This design is a 69-residue minibinder modelled against a PRC-barrel domain-containing protein from Pararhodobacter zhoushanensis. Every structure and outcome here comes from computation, with nothing measured in the lab.

Target: MAEHSSTLVSASDVTGATVYGPDESKIGSIDRVMIDKTTGKVAYAIMSFGAILVGLGGQERPVPWGALRYDPSLGGFRTDVTQQQLADAPETKERWQNDRDWEERTHLSFGLAPYWA

Starting design: GKLVTFKEFKEYLKENFGDEAKELIEFLEKLVEKYEGYSFFFIPAKVIKAIKNPKELKIFIDAIKKANQ

Co-folded model of the target and the binder:
Amino acid sequence: MAEHSSTLVSASDVTGATVYGPDESKIGSIDRVMIDKTTGKVAYAIMSFGAILVGLGGQERPVPWGALRYDPSLGGFRTDVTQQQLADAPETKERWQNDRDWEERTHLSFGLAPYWA
Amino acid sequence: GKLVTFKEFKEYLKENFGDEAKELIEFLEKLVEKYEGYSFFFIPAKVIKAIKNPKELKIFIDAIKKANQ
């Protein structure tokens, strides 16, 4: 008898997971998540992208969790986020997680309602 | 830091340097090919600030080729 699928995913299956676009091409990977400590909800995945240029480091972006959907068949996440949305998102800055205006603009740039609403 | 897409970066180079950027664009396209199966590529926007004129472009080309050989 097959086990029921659940709405849960382990944290260890999130960290390092590949994120795929609509054509199943690889977009990047999840480095870590940001959890709203007052509600227990995951608010963002911090996604890593490879750098084309050696010495400039990898590029990292907070992506609202609502933009990602776990897909067990891929062993990773799917998204409809576009390359332009990532480029146009508010610039990541020091202490962005303490700036509700920045967080609101970021969620809106991905077409999502804020996680705290 | 701010990012631009690889497409936007190539457009910037073509618009501002024309044929002088051709060598760089071809080199970068070859690097992108190493990431088979990937579809998103970004350049830090600060790179644009570093290549303001043909002299700095030449220096940049020489540096990235050396770093990637």

The binder's F6, L28, L31, V32, F41, I43 and I64 gather around I52 and L53, on a hydrophobic target loop. Binder residues G37 to S39 run along the target strand at S25 and K26, while the binder's F40 and F42 lean on the target helix carrying Q83 and L86. The binder's N-terminus reaches the target's R61 and E91. Each trial edits the running best, initially this design, and is compared with it.

Trial 1: what does Y to P at position 38 do?

Result: The edit is predicted to be tolerated, and the running best stays. In this binder loop, tyrosine rests on the target's K26, whereas proline meets I27, G28 and G50. The binder's F40 gains a backbone hydrogen bond to target G50, but its G37 loses one to target K26, so gains and losses may cancel.

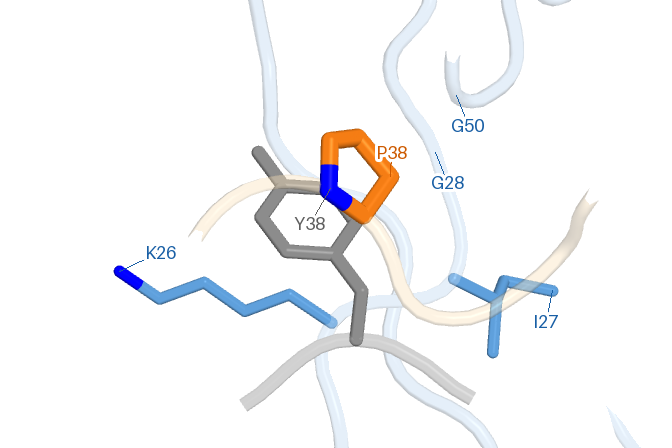
Y to P at position 38 beside target K26, I27, G28 and G50, with the old side chain gray, the new one orange and target residues blue. Only one of the repeated predictions is pictured each time, with dashes for its possible hydrogen bonds; only those that persist from model to model count as bonds in the text.

Trial 2: how does F to L at position 6 fare?

Result: Leucine is predicted to be tolerated, with no real change, and is not kept. This position in the binder's first helix stops touching the target's I52, suggesting that the phenylalanine's contact is dispensable.

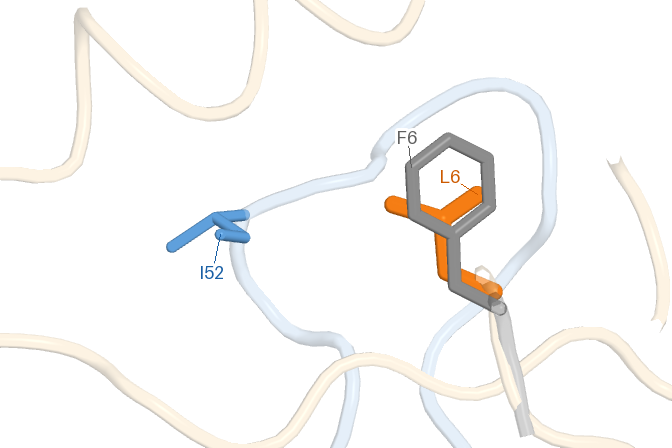
F to L at position 6, near target I52.

Trial 3: what follows from K to E at position 7 with S to P at position 39?

Result: The pair is predicted to be severely damaging and is dropped. No reliable complex emerges. The binder's K7 has no lasting target contact, but its S39 hydrogen-bonds to the target's S25 and pairs backbones with K26. Proline lacks both a hydroxyl and a backbone NH, making it the likelier cause, though it is not tested alone.

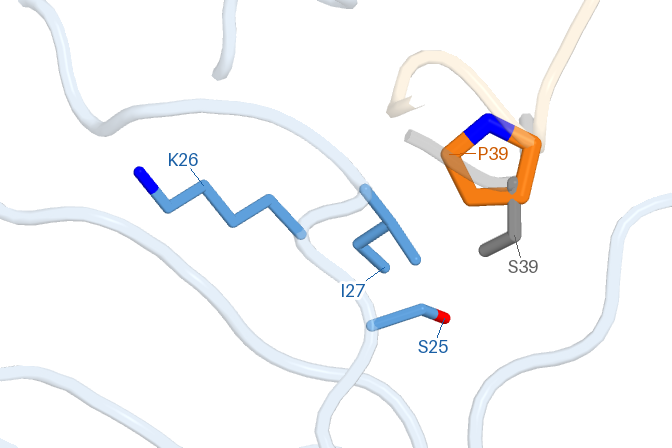
S to P at position 39, with target S25, K26 and I27.

Trial 4: what about S to A at position 39 with F to Y at position 40?

Result: These edits are predicted to be damaging, and neither is kept. Alanine retains the backbone bond to the target's K26 but cannot hydrogen-bond to S25. Tyrosine keeps the phenylalanine's packing, adds target F49, and hydrogen-bonds to the backbone of V81 and Q83. Some binder contacts with the target's hydrophobic loop also disappear. Losing the serine hydroxyl may outweigh the new bonds.

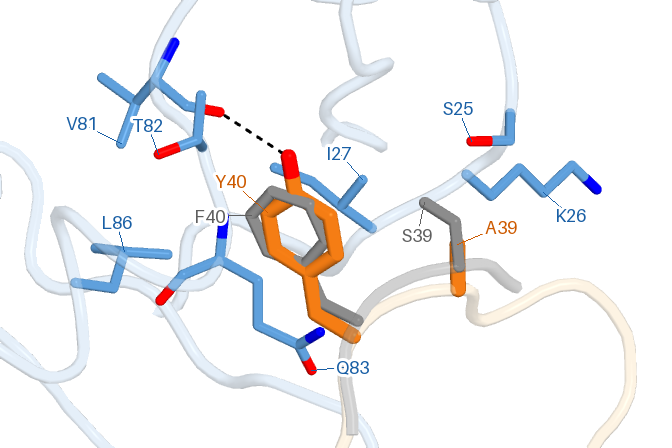
S to A at position 39 and F to Y at position 40, with target S25, K26, I27, V81, Q83 and L86.

Trial 5: how does the design take L to K at position 31 and Y to W at position 38?

Result: The combination is predicted to be advantageous and becomes the running best. Lysine, in the binder's second helix, touches the target's I52 as leucine did. Tryptophan holds on to target K26 and spreads over I27, G28, F49 and G50. Glycines leave backbone exposed, which may suit a broad, flat ring, although the two edits share the credit.

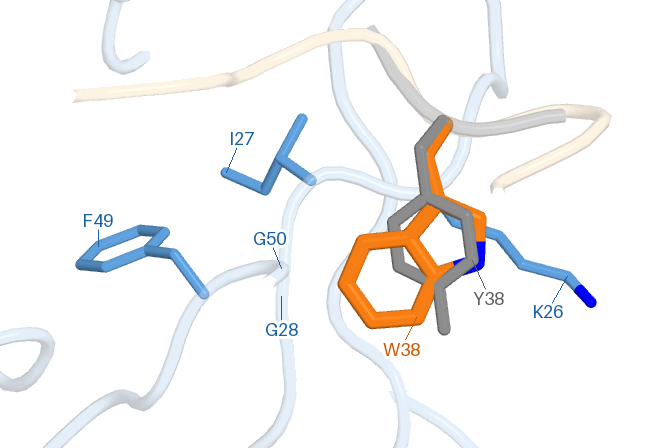
Y to W at position 38, with target K26, I27, G28, F49 and G50.

Trial 6: what comes of K to G at position 2 and L to M at position 3?

Result: An advantageous change is predicted, and both edits join the running best. Glycine gives up the lysine's packing on target E91 and its hydrogen bond to the A87 backbone. Methionine, in the binder's first strand, extends the leucine's reach from target R61 to L86 and A87. The binder's G1 trades a backbone bond with target T92 for bonds with A87 and A89. A more flexible tip may let the terminus settle closer.

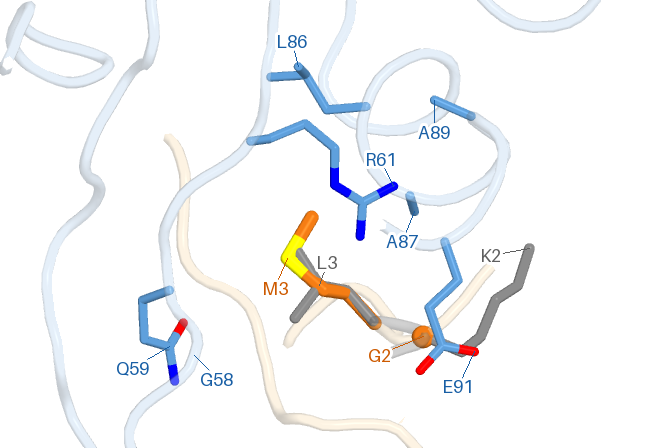
K to G at position 2 and L to M at position 3, with target R61, L86, A87, A89 and E91.

Trial 7: what happens with G to R at position 1 and L to F at position 28?

Result: Together they are predicted to be strongly damaging, so the running best stands. Arginine forms a salt bridge with the target's D88 and still bonds to A87, but the glycine's backbone bonds to R61 and A89 vanish. Phenylalanine touches target L53 as leucine did. The salt bridge may be poor compensation for the lost backbone fit, though the larger ring could also contribute.

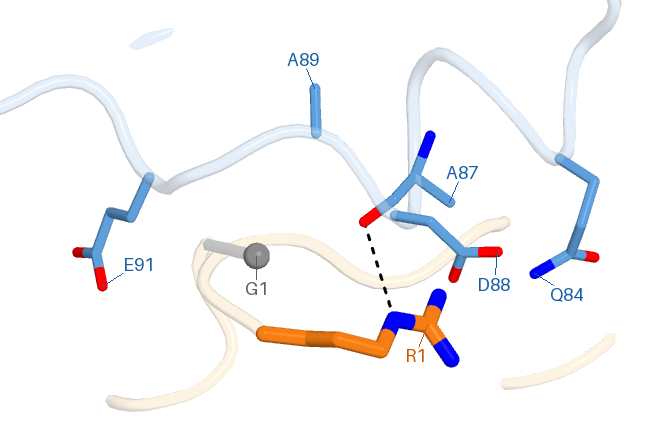
G to R at position 1, with target A87, D88, A89 and E91.

Trial 8: what is the effect of K to E at position 31 with F to Y at position 40?

Result: This pairing is predicted to be advantageous and is carried forward. Glutamate keeps the contact with target I52 despite the reversed charge. Tyrosine preserves the packing on target I27, T82, Q83 and L86 and adds hydrogen bonds to the backbone of V81 and Q83. The same tyrosine appeared in trial 4, which points toward alanine as the trouble there, although the rest of the binder differs too.

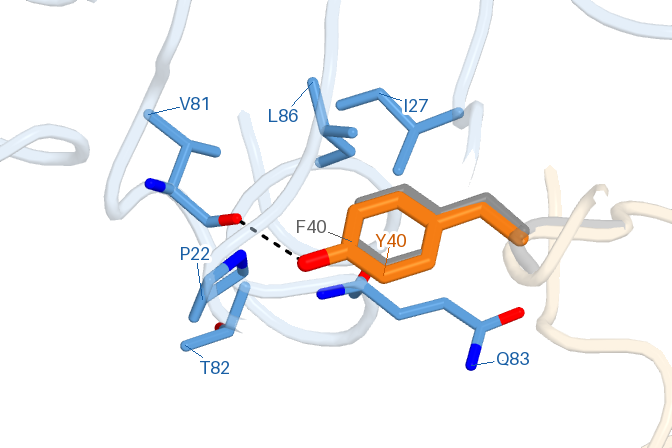
F to Y at position 40, with target I27, V81, T82, Q83 and L86.

Trial 9: how do Y to K at position 40 and I to V at position 43 fare?

Result: They are predicted to be highly damaging and are discarded. The binder no longer has a dependable placement. Lysine replaces a well-packed ring with a flexible, charged chain, while valine shortens a side chain in the binder's second strand that touches the target's I52 and L53. Either could weaken the hydrophobic fit.

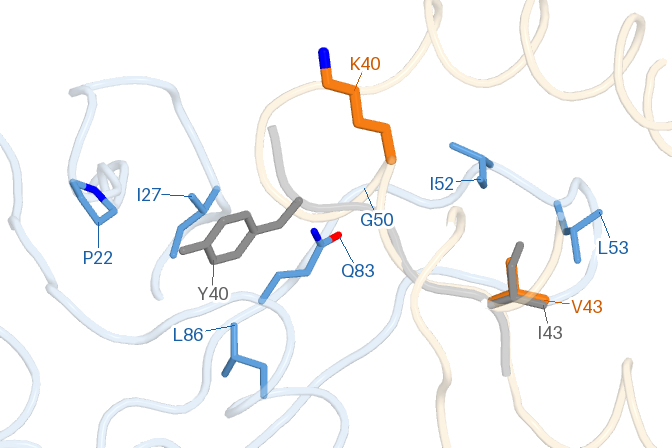
Y to K at position 40 and I to V at position 43, laid onto the earlier design's pose, with target I27, I52, L53, Q83 and L86.

Trial 10: what do M to F at position 3 and F to L at position 41 do?

Result: The prediction is a severely damaging change, and neither edit stays. The complex is too uncertain to read contacts from. In the running best, M3 lies against the target's Q59, R61, L86 and A87, where a rigid ring might fit poorly. The binder's F41 rests on target I52 and bonds to Q83 through its backbone. This trial cannot separate the two edits.

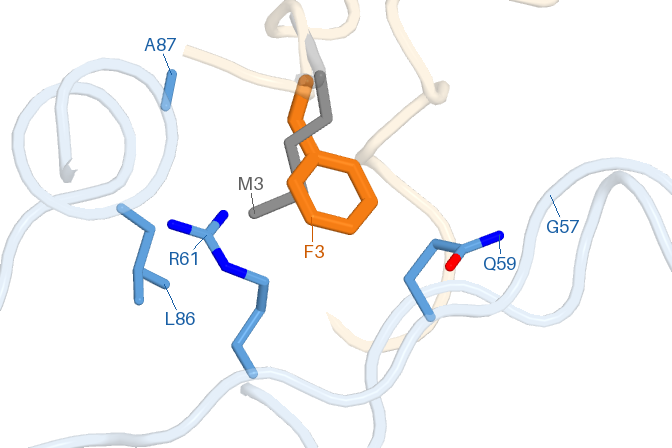
M to F at position 3, with target Q59, R61, L86 and A87.

Trial 11: what about E to K at position 15?

Result: The swap is predicted to be tolerated, leaving the running best unchanged. Neither side chain at this spot in the binder's first helix keeps contact with the target, which probably explains why its charge matters so little.

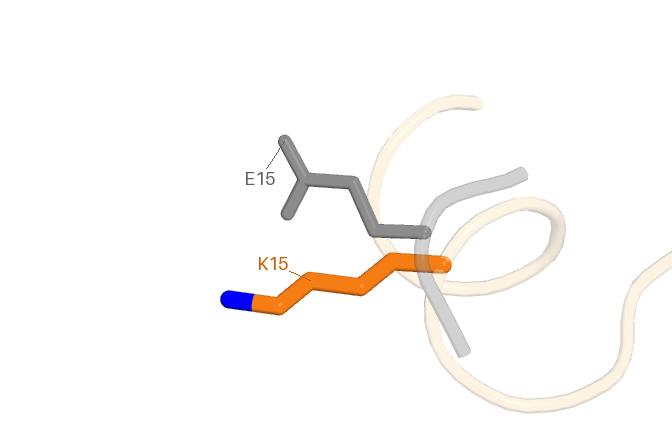
E to K at position 15, with no target residue close enough to draw.

Trial 12: what follows from G to R at position 1 with T to S at position 5?

Result: This variant is predicted to be very damaging and is set aside. It yields no trustworthy binding arrangement. Serine removes a methyl group from a residue that touches the target's Q83, and arginine replaces the glycine bonded to target R61, A87 and A89. Both variants with this arginine fare badly, making it a suspect without isolating it.

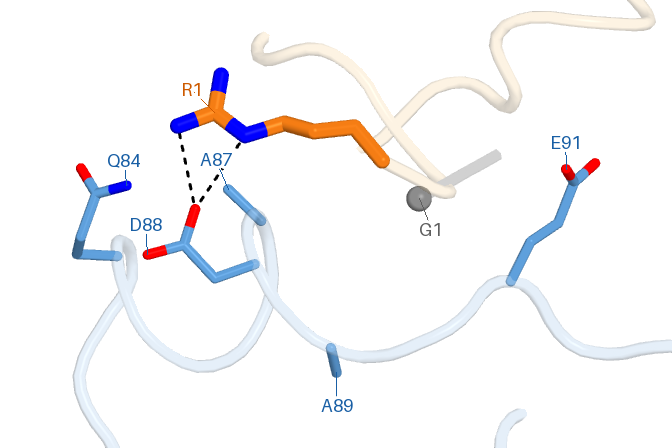
G to R at position 1, with target A87, D88, A89 and E91.

Trial 13: how does the design respond to E to D at position 31 and I to Y at position 64?

Result: The two are predicted to be damaging, and the running best holds. The shorter aspartate only grazes the target's I52. Tyrosine, in the binder's fourth helix, touches target L53 as isoleucine did. Reduced reach or a bulkier, more polar neighbour for the hydrophobic loop could be responsible.

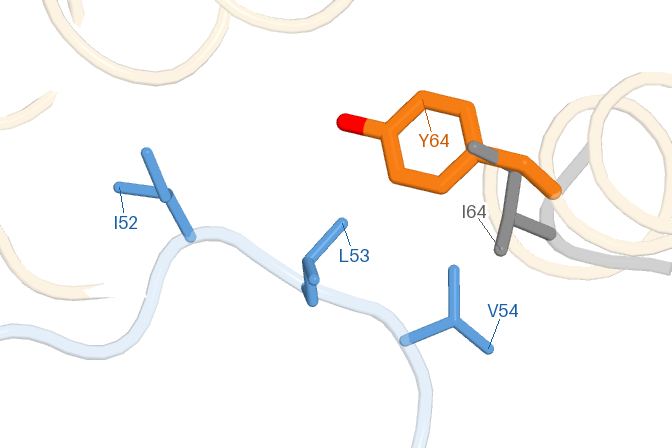
I to Y at position 64, with target I52, L53 and V54.

Trial 14: what comes of E to I at position 31 with V to A at position 32?

Result: A strongly damaging outcome is predicted, so both are dropped. Isoleucine maintains the contact with target I52, but alanine hardly reaches it. Thinner cover over I52 is a plausible cause, although a β-branched isoleucine may also suit the binder's helix less well.

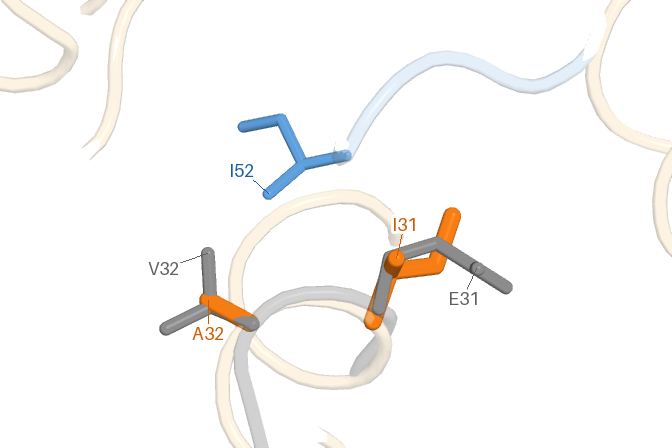
E to I at position 31 and V to A at position 32, beside target I52.

Trial 15: what happens with E to H at position 8 and F to Y at position 42?

Result: The edits are predicted to be severely damaging and are not adopted. Histidine loses the glutamate's hydrogen bond to the target's Q84. Tyrosine, in the binder's second strand, still touches target F49, Q83 and A87 but leaves L86. It bonds to the Q83 backbone, while the binder's Y40 loses its own bond there, so the two hydroxyls may compete.

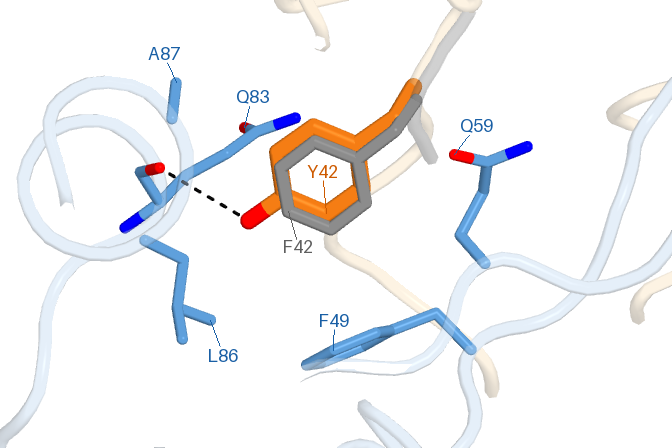
F to Y at position 42, with target F49, Q59, Q83, L86 and A87.

Trial 16: and E to S at position 8 with F to Y at position 42?

Result: This too is predicted to be severely damaging and is left behind. No convincing complex forms. Serine is probably too short to reach the target's Q84, and tyrosine again brings a hydroxyl into a largely hydrophobic site. Since both variants also remove the binder's E8, the blame remains shared.

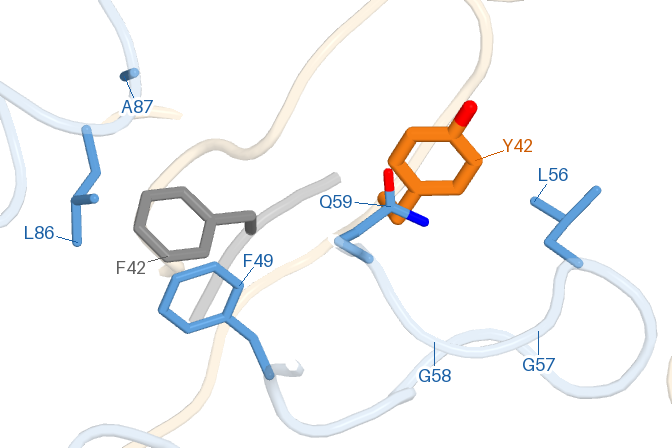
F to Y at position 42, laid onto the earlier design's pose, with target F49, L56, Q59, L86 and A87.

Trial 17: what does F to L at position 41 do alone?

Result: By itself, leucine is predicted to be highly damaging, and phenylalanine stays. The binder's placement becomes uncertain. The ring may both cover the target's I52 and position the binder backbone for its bond to Q83. This edit could account for trial 10, leaving the effect of phenylalanine at position 3 unknown.

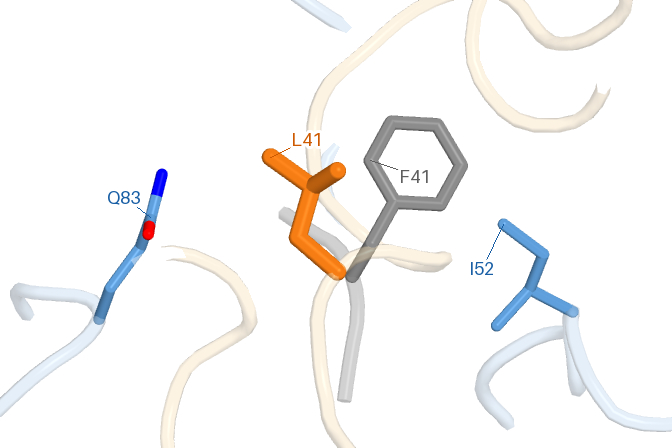
F to L at position 41, with target I52 and Q83.

Trial 18: how does Y to K at position 35 fare?

Result: Lysine is predicted to be advantageous and enters the running best. In this binder loop, tyrosine touches the target's G50, A51 and I52 and hydrogen-bonds to the A51 backbone, whereas lysine touches only I52. The binder's E31 also leaves I52, but its L28, I43 and V47 all gain contact with target L56. Removing the ring may let the target loop settle further against the binder.

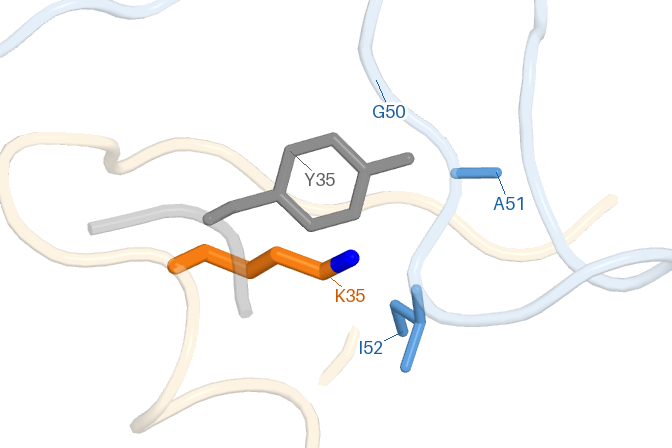
Y to K at position 35, with target G50, A51 and I52.

That variant is the best overall, predicted to be far better than the start and with a confidently modelled interface. It differs from the start at G2, M3, E31, K35, W38 and Y40.

Final design: GGMVTFKEFKEYLKENFGDEAKELIEFLEKEVEKKEGWSYFFIPAKVIKAIKNPKELKIFIDAIKKANQ

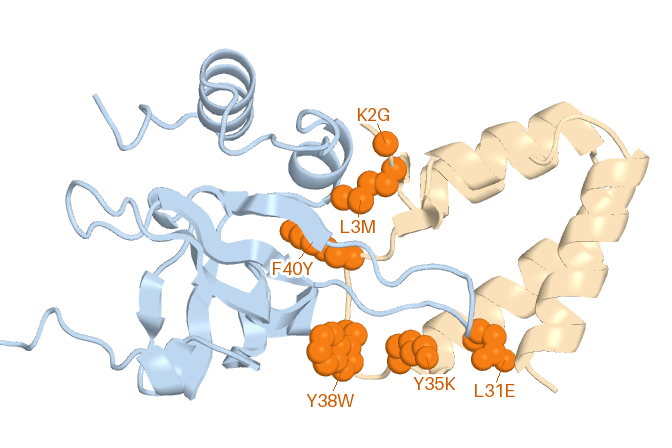
The final complex, with the target pale blue, the binder pale orange and side chains that differ from the start as orange spheres.

So what does this target want? The predictions favor hydrophobic cover for its loop at I52, L53 and L56, supplied by binder residues such as L28, V32, F41 and I43. The clearest single case is phenylalanine at position 41, where leucine is predicted to be far worse. At the edge, long charged side chains fit at binder positions 31 and 35.

Along the target strand, the predictions favor a broad tryptophan at binder position 38 and a hydrogen-bonding serine at 39. Against the target helix, they favor tyrosine at 40, phenylalanine at 42 and glutamate at 8. At the binder's N-terminus, they favor two glycines followed by a flexible methionine, with G1 bonding to the target through its backbone.

Besides leucine at 41, the edits to be wary of are arginine at 1, alanine at 32, alanine or proline at 39, lysine at 40 and tyrosine at 42, though these appear only in pairs. A new salt bridge or hydrogen bond does not guarantee a better prediction, especially when existing packing or backbone bonds are lost with it.